Designing a minibinder against an ArsR family transcriptional regulator

The target is an ArsR family transcriptional regulator: MQEQDYRITLDGVPVEEDSIEAVCRSLKAASHPLRLKIMCLLKNTDMTVQEIVDHVGTTQSNVSQHLAIMRDKGLLLSSKVSNRVYYRLSDSHVALLDACSPLK

The starting binder: NRYARRIRRPLELAEDLLDILEEEEEELSEEEREDVEAFEILFRIQERLFRRIERKGIDSERVLIAVLDAFSFFLDTLTDYYERVERKRAQ

In silico complex, binder last:
């Protein structure tokens, strides 16, 4: 039986467990050095493919492939602004955004 | 609590691989060093998550299976990366 039960009643509520599962999905999608770098770039700023390429220093083709994977897995959203496509992080990756800050 | 023990294994193995890569840092290219740093960040997230699971006594089978799956996926990815680095050295 659970105790006081933040896991079963108040804190055992599905929200906490859903947060752990969300972190797990984010970990799987970010388990690649380039994808983690992309996520760190996007934590504060929406960017086009070219802007991402300028920061990470690999080919546009390589970046586009990883962006497609990240979008298909729900890490990224894209939107059009004035004939440009901008990428941004989805809201479900808050825990990984914390990881992009210096951790002590 | 059989899943908590199983989650620890991939985490320990990933730590061992990262330790090896860090010991060989002078033999890594600049790009490889950046890659290893990114893997270290992801590893530290997993350690933090694991400690939270232990501290809060989380024993939901659904949650622990998701954690095991994510940690195992990271280990597989890191292992493949390590093998590619070693293959380049062997030429």
């Amino acid at each position: 039986m659970q105790e006081q039960d933040y896991r079963i009643t108040l804190d055992g509520v599905p929200v906490e467990e859903d947060s752990i599962e969300a972190v797990c999905r984010s970990l799987k999608a970010a388990s690649h050095p380039l994808r983690l770098k992309i996520m760190c770039l996007l934590k504060n700023t929406d960017m086009t493919v070219q802007e991402i390429v300028d920061h990470v220093g690999t080919t546009q083709s390589n970046v586009s492939q990883h962006l497609a994977i990240m979008r298909d897995k729900g890490l990224l959203l894209s939107s059009k602004v004035s004939n440009r496509v901008y990428y941004r992080l989805s809201d479900s990756h808050v825990a990984l955004l914390d990881a992009c800050s210096p951790l002590k | 609590n059989r899943y908590a023990r199983r989650i620890r294994r991939p985490l320990e193995l990933a730590e061992d691989l990262l330790d090896i890569l860090e010991e060989e840092e002078e033999e890594l290219s600049e790009e490889e060093r950046e890659d290893v740093e990114a893997f270290e960040i992801l590893f530290r997230i997993q350690e933090r998550l694991f400690r939270r699971i232990e501290r809060k006594g989380i024993d939901s089978e659904r949650v622990l299976i998701a954690v095991l799956d994510a940690f195992s996926f990271f280990l597989d990815t890191l292992t493949d990366y390590y093998e590619r680095v070693e293959r380049k050295r062997a030429q």

All structures and binding outcomes here are computed by a model rather than measured.

Trial 1. The first mutations are A38M, I41V and R52Q. Binder Ala38 rests on target Pro33, Ile41 meets Leu36 and Ala99, and Arg52 grazes Glu16. Predicted binding is essentially unchanged, so the starting design remains the incumbent. Met38 reaches farther, adding target Leu36, Lys37 and Leu103, while Val41 keeps the same partners and Gln52 brushes Leu10 and Val15. The extra contacts bring no net benefit.

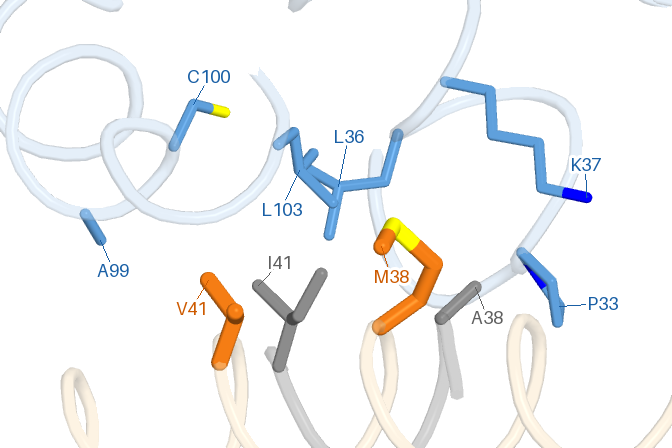
I41V and A38M near target Pro33, Leu36 and Ala99, with old side chains in gray, new ones in orange and target residues in blue. The close-ups each come from a single predicted structure, whose polar contacts are dashed; the text goes by what most predictions agree on, which may be fewer bonds.

Trial 2. Next come A38V, I45K and V67E, at binder positions touching target Pro33, Ala99 and Cys24, respectively. The combination is predicted to destabilize the complex severely, and the model cannot place the binder reliably. Introducing charges at two nonpolar contacts is a plausible cause, since charged groups are costly to pull out of water.

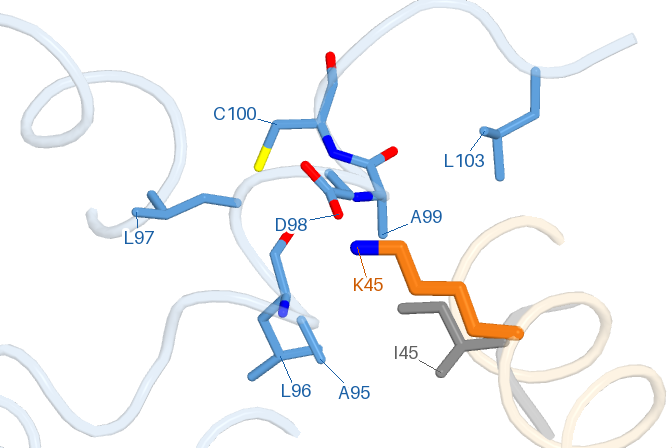
I45K, laid onto the earlier pose, near target Leu96, Ala99 and Cys100.

Trial 3. This trial combines E34P, S60D and F73W. Binder Glu34 forms a salt bridge with target Lys37, Ser60 lightly touches Glu17, and Phe73 lies against Lys28 and Ser31. Predicted stability holds about level, and the incumbent stays. The binder repositions, with Trp73 still on Lys28, Pro34 grazing Cys40 and Asp60 making no lasting contact. The Lys37 bridge is gone and appears dispensable.

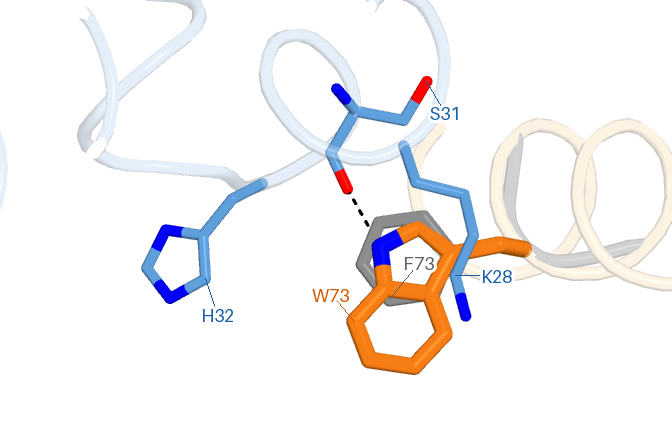
F73W beside target Lys28, Ser31 and His32, with the old binder laid onto the new pose.

Trial 4. The mutations are L42K, R52P and K56V. Binder Leu42 sits against target Ala30, Ser31 and Leu36, while Arg52 and Lys56 skim Glu16. Together they are predicted to weaken binding drastically, leaving no trustworthy arrangement to inspect. Lysine may suit the largely nonpolar site poorly, and proline could disrupt the binder's second helix.

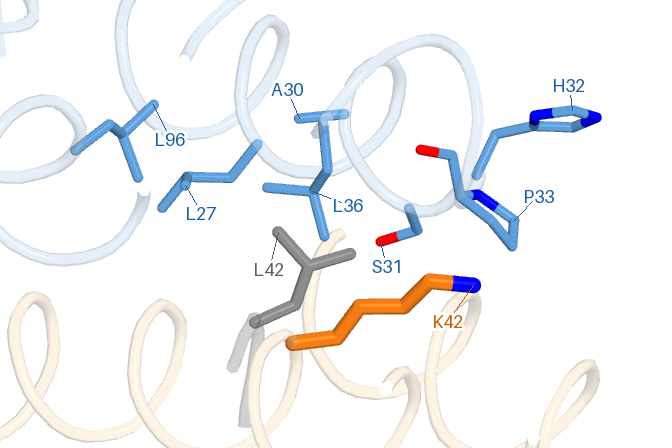
L42K near target Ala30, Ser31 and Leu36.

Trial 5. L42Y changes that same leucine, alongside E24Q at a first-helix position with no stable target contact. The pair is predicted to strengthen binding and becomes the incumbent. Tyr42 keeps target Ala30 and Leu36, reaches Met39 and Leu97, and both touches and hydrogen-bonds to His93. Gln24 stays off the interface, so the larger ring with its hydroxyl is the likelier contributor, although it is not tested alone.

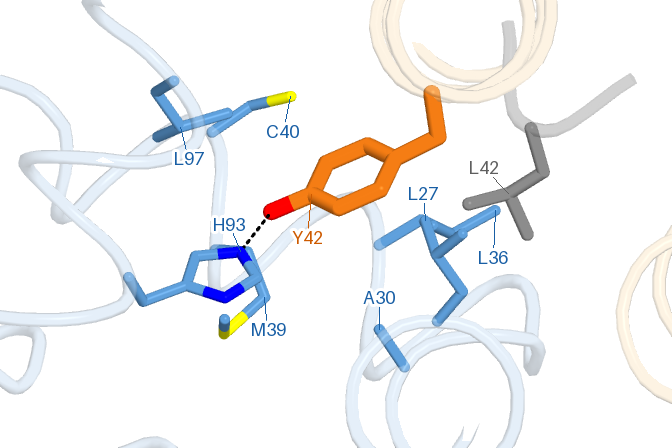
L42Y among target Ala30, Leu36, Met39, His93 and Leu97.

Trial 6. Now Y42I joins L49Y and T77Q. Binder Tyr42 holds the contacts just described, Leu49 touches target Ile20, and Thr77 lies along Ser31, His32 and Pro33, hydrogen-bonding to the Ser31 backbone. This set is predicted to destabilize the complex and is dropped. In a shifted arrangement, Tyr49 spreads over target Leu10, Val13, Ile20 and Val23, but Ile42 retains only Leu36 and Gln77 just brushes Ser31. The losses at 42 and 77 may outweigh the new packing.

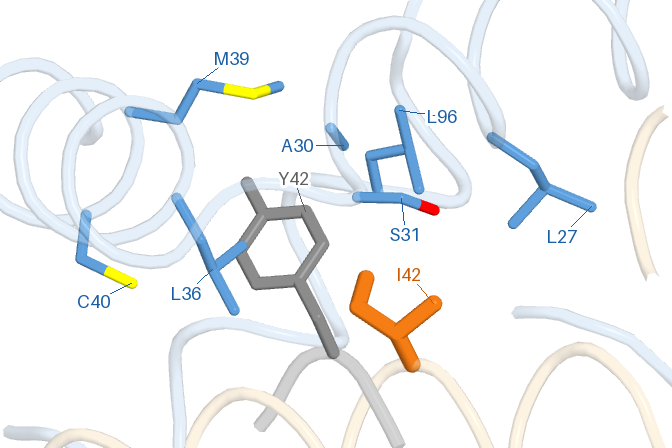
Y42I near target Ala30, Leu36 and Met39.

Trial 7. D35E lengthens a binder side chain that forms a salt bridge with target Lys37, and L49K replaces the leucine on Ile20. The model predicts much weaker binding and finds no dependable pose. Because D35E preserves the charge, suspicion falls mainly on putting lysine against a hydrophobic surface.

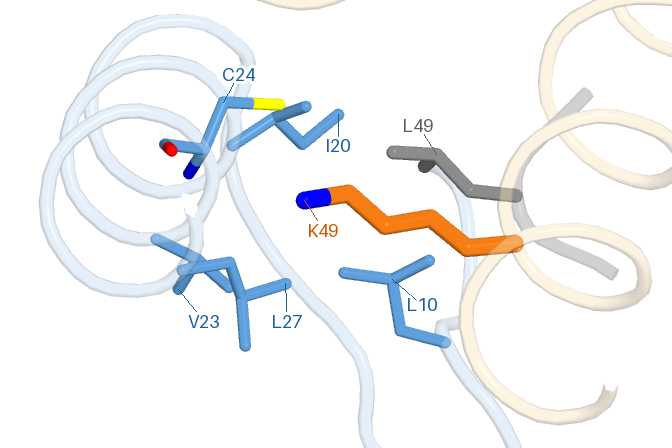
L49K near target Leu10, Ile20, Val23 and Leu27.

Trial 8. Y42I and L49Y return, this time with A70L. Binder Tyr42 reaches target His93 and its hydrophobic neighbors, Leu49 meets Ile20, and Ala70 touches Cys24. The trio is predicted to stabilize the complex, making it the new incumbent. The binder resettles with Ile42 on target Ser31 and His32, and Leu70 across Cys24, Leu27 and Lys28. Tyr49 nestles among Leu10, Val13, Val15, Ile20, Val23 and Leu27 and hydrogen-bonds to the Pro14 backbone. The contrast with trial 6 could reflect fuller packing at 70, keeping Thr77, or both.

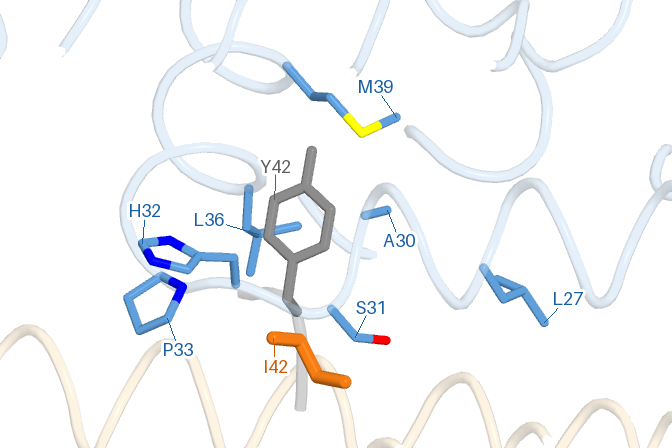
Y42I near target Ser31, His32 and Leu36.

Trial 9. The mutations are D35Y, I42S and Y49W. Binder Asp35 rests against target Pro33, Ile42 meets Ser31 and His32, and Tyr49 occupies its hydrophobic pocket. Predicted binding weakens sharply, with no reliable placement of the binder. Serine offers little packing surface, and tryptophan is bulkier than tyrosine and lacks its hydroxyl, but the individual effects cannot be separated.

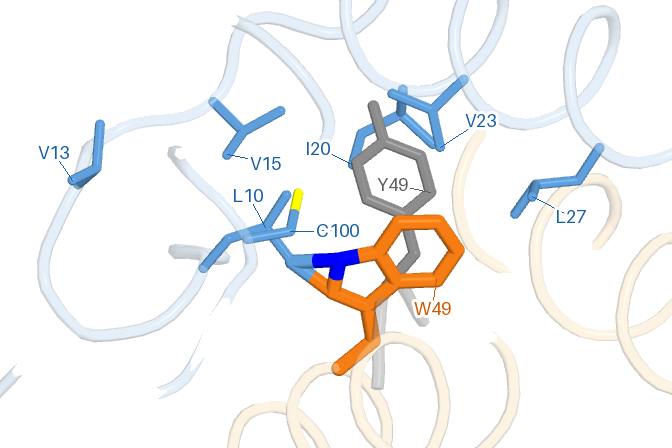
Y49W among target Leu10, Val13, Val15, Ile20, Val23 and Leu27.

Trial 10. Here E34A accompanies R62E and F73L. Binder Glu34 grazes target Lys37, Arg62 forms salt bridges with Asp18 and Glu21, and Phe73 leans on Lys28. These mutations are predicted to destabilize the complex greatly, and no convincing pose emerges. Charge reversal is the leading suspect, since Glu62 would face acidic residues that repel it.

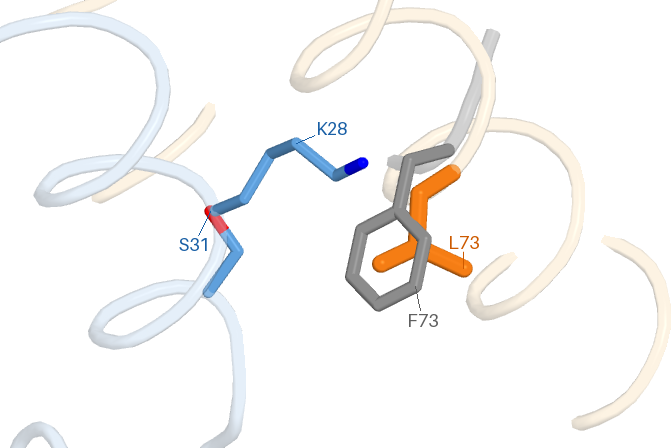
F73L, laid onto the earlier pose, beside target Lys28 and Ser31.

Trial 11. This trial makes E34Q, Y49V and I53Q. Binder Glu34 is marginally in touch with target Lys37, Tyr49 fills its pocket, and Ile53 covers Val15 and Ile20. The variant is predicted to weaken binding substantially. Gln34 still brushes Lys37, but Val49 only skims Ile20, Val23 and Leu27, and Gln53 hardly reaches Ile20. The binder moves, and its Arg44 and Arg48 lose target Ile8. A smaller residue and a polar one probably leave this hydrophobic patch poorly covered.

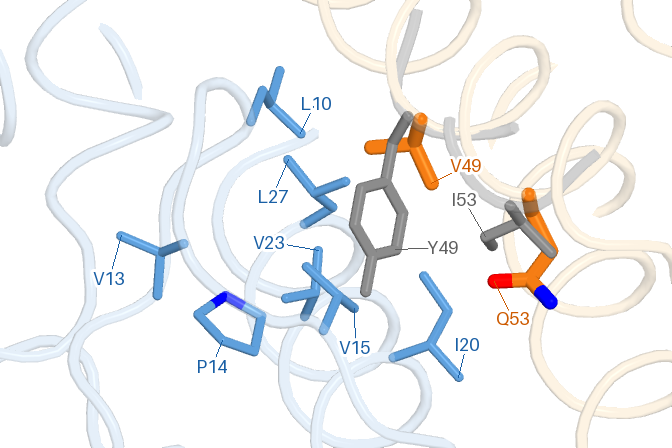
Y49V and I53Q near target Val15, Ile20, Val23 and Leu27.

Trial 12. Next are Y3L, R48A and F73D. Binder Tyr3 has no consistent target partner, Arg48 lies on target Ile8 and hydrogen-bonds to its backbone, and Phe73 touches Lys28. The combination is predicted to strengthen binding and takes over as incumbent. Leu3 remains off the interface, Ala48 meets Ile8 and Leu10, and Asp73 stays against Lys28. Alanine may let the target's loop nestle closer, and aspartate may complement the lysine's charge, though no salt bridge appears.

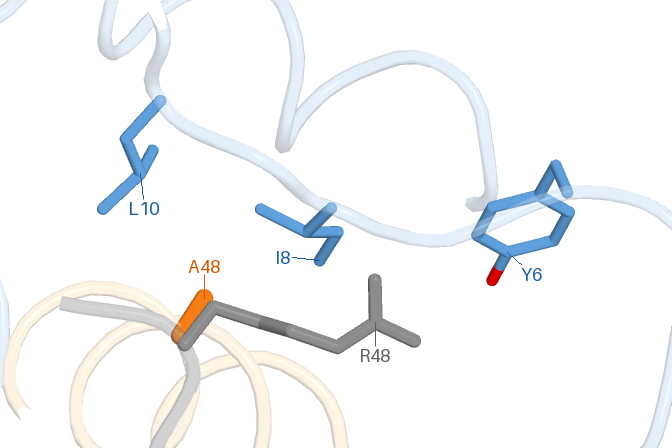
R48A beside target Tyr6, Ile8 and Leu10.

Trial 13. The mutations are R52Y, K56Y and L70M. Binder Arg52 lies along the target's loop, hydrogen-bonding to the backbone of Leu10, Asp11 and Val13. Lys56 touches Val15, and Leu70 spans Cys24, Leu27 and Lys28. Weaker binding is predicted, so the incumbent stands. Tyr56 and Met70 keep their predecessors' partners, but Tyr52 lets go of Asp11, and binder Tyr49 loses Val13 and its bond to Pro14. The added rings may disturb how the loop fits around Tyr49.

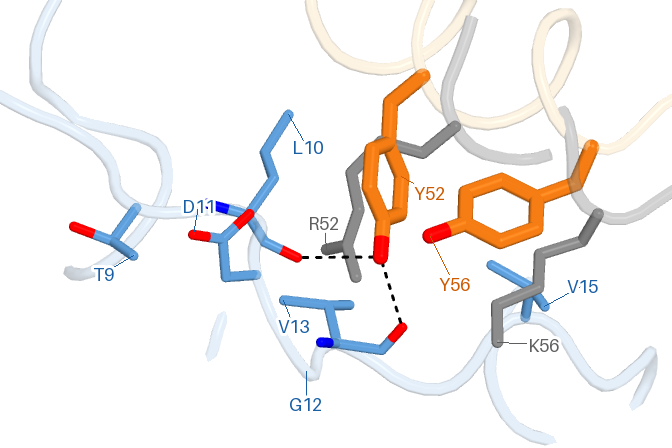
R52Y and K56Y along target Leu10, Asp11, Val13 and Val15.

Trial 14. I42Q changes the binder residue on target Ser31 and His32, and L70Y the one across Cys24, Leu27 and Lys28. The pair is predicted to destabilize the complex markedly. Gln42 hydrogen-bonds to the backbone of Ala30 and His32, and Tyr70 keeps the same neighbors, while binder Gln46 loses its bond to Ser31. These contacts do not readily explain so large a drop. Burying a polar amide or crowding position 70 might contribute.

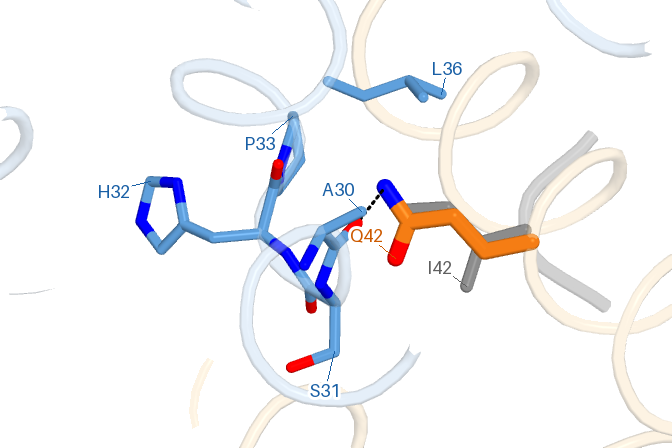
I42Q near target Ala30, Ser31, His32 and Leu36.

Trial 15. This set comprises Y49L, R52A and T77V. Binder Tyr49 and Arg52 both grip the target's Leu10 to Val15 loop, while Thr77 now only brushes Ser31 and His32. It is predicted to weaken binding by a wide margin. Leu49 keeps just Leu10, Ala52 just Val15, and Val77 has no regular partner. Losing both the pocket-filling ring and the backbone hydrogen bonds is the likely reason.

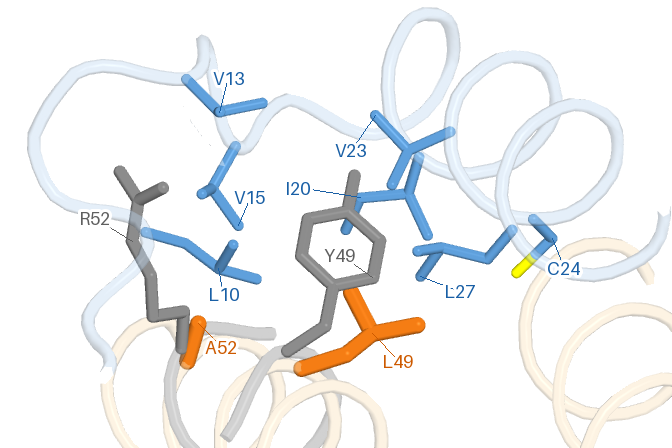
Y49L and R52A near target Leu10, Val13, Val15 and Ile20.

Trial 16. R52N replaces the binder's loop-binding arginine, and D73A the aspartate against target Lys28. Predicted stability is about the same, and the incumbent is retained. Asn52 hydrogen-bonds to the backbone of target Thr9 and Leu10, and Ala73 still touches Lys28. Neither charge seems essential, which also cautions against crediting Asp73 for the gain in trial 12.

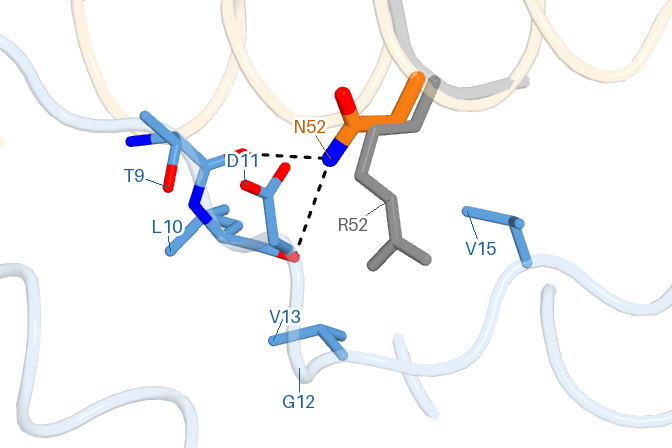
R52N beside target Thr9, Leu10, Asp11 and Val13.

The best design is the incumbent from trial 12, carrying Y3L, E24Q, L42I, R48A, L49Y, A70L and F73D. It has a confidently modelled interface and is predicted to bind far more strongly than the start.

Its sequence is: NRLARRIRRPLELAEDLLDILEEQEEELSEEEREDVEAFEIIFRIQEAYFRRIERKGIDSERVLIAVLDLFSDFLDTLTDYYERVERKRAQ

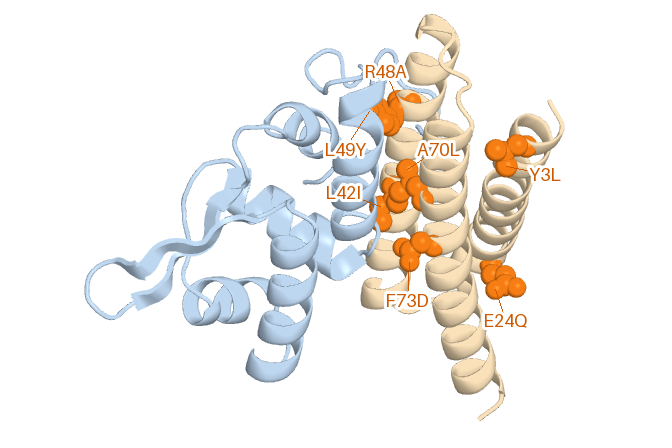
The final complex, with the target in pale blue, the binder in pale orange and side chains that differ from the start as orange spheres.

For this target, the predictions favor broad hydrophobic coverage by the binder's second and third helices. Tyrosine at binder position 49 fills the pocket between the target's Leu10 to Val15 loop and Ile20, Val23 and Leu27, and hydrogen-bonds to the Pro14 backbone. Leucine at 70 covers target Cys24, Leu27 and Lys28. Position 42 favors a sizable, mostly nonpolar side chain, either isoleucine or, in an earlier pose, tyrosine. Binder Ile45 and Ile53 extend the nonpolar face, and a small alanine suits position 48.

Around that core, the predictions favor arginine or asparagine at binder position 52 to bond with the loop's backbone, and Arg62 opposite target Asp18 and Glu21. Position 73 accepts quite different side chains. Since mutations always come in groups, the warnings are inferences: avoid lysine at 42, 45 or 49, serine or glutamine at 42, acids at 62 or 67, proline at 52, and shrinking Tyr49 once the interface has formed around it. Extra bulk at 49 or 70 also appears in variants with much weaker predicted binding.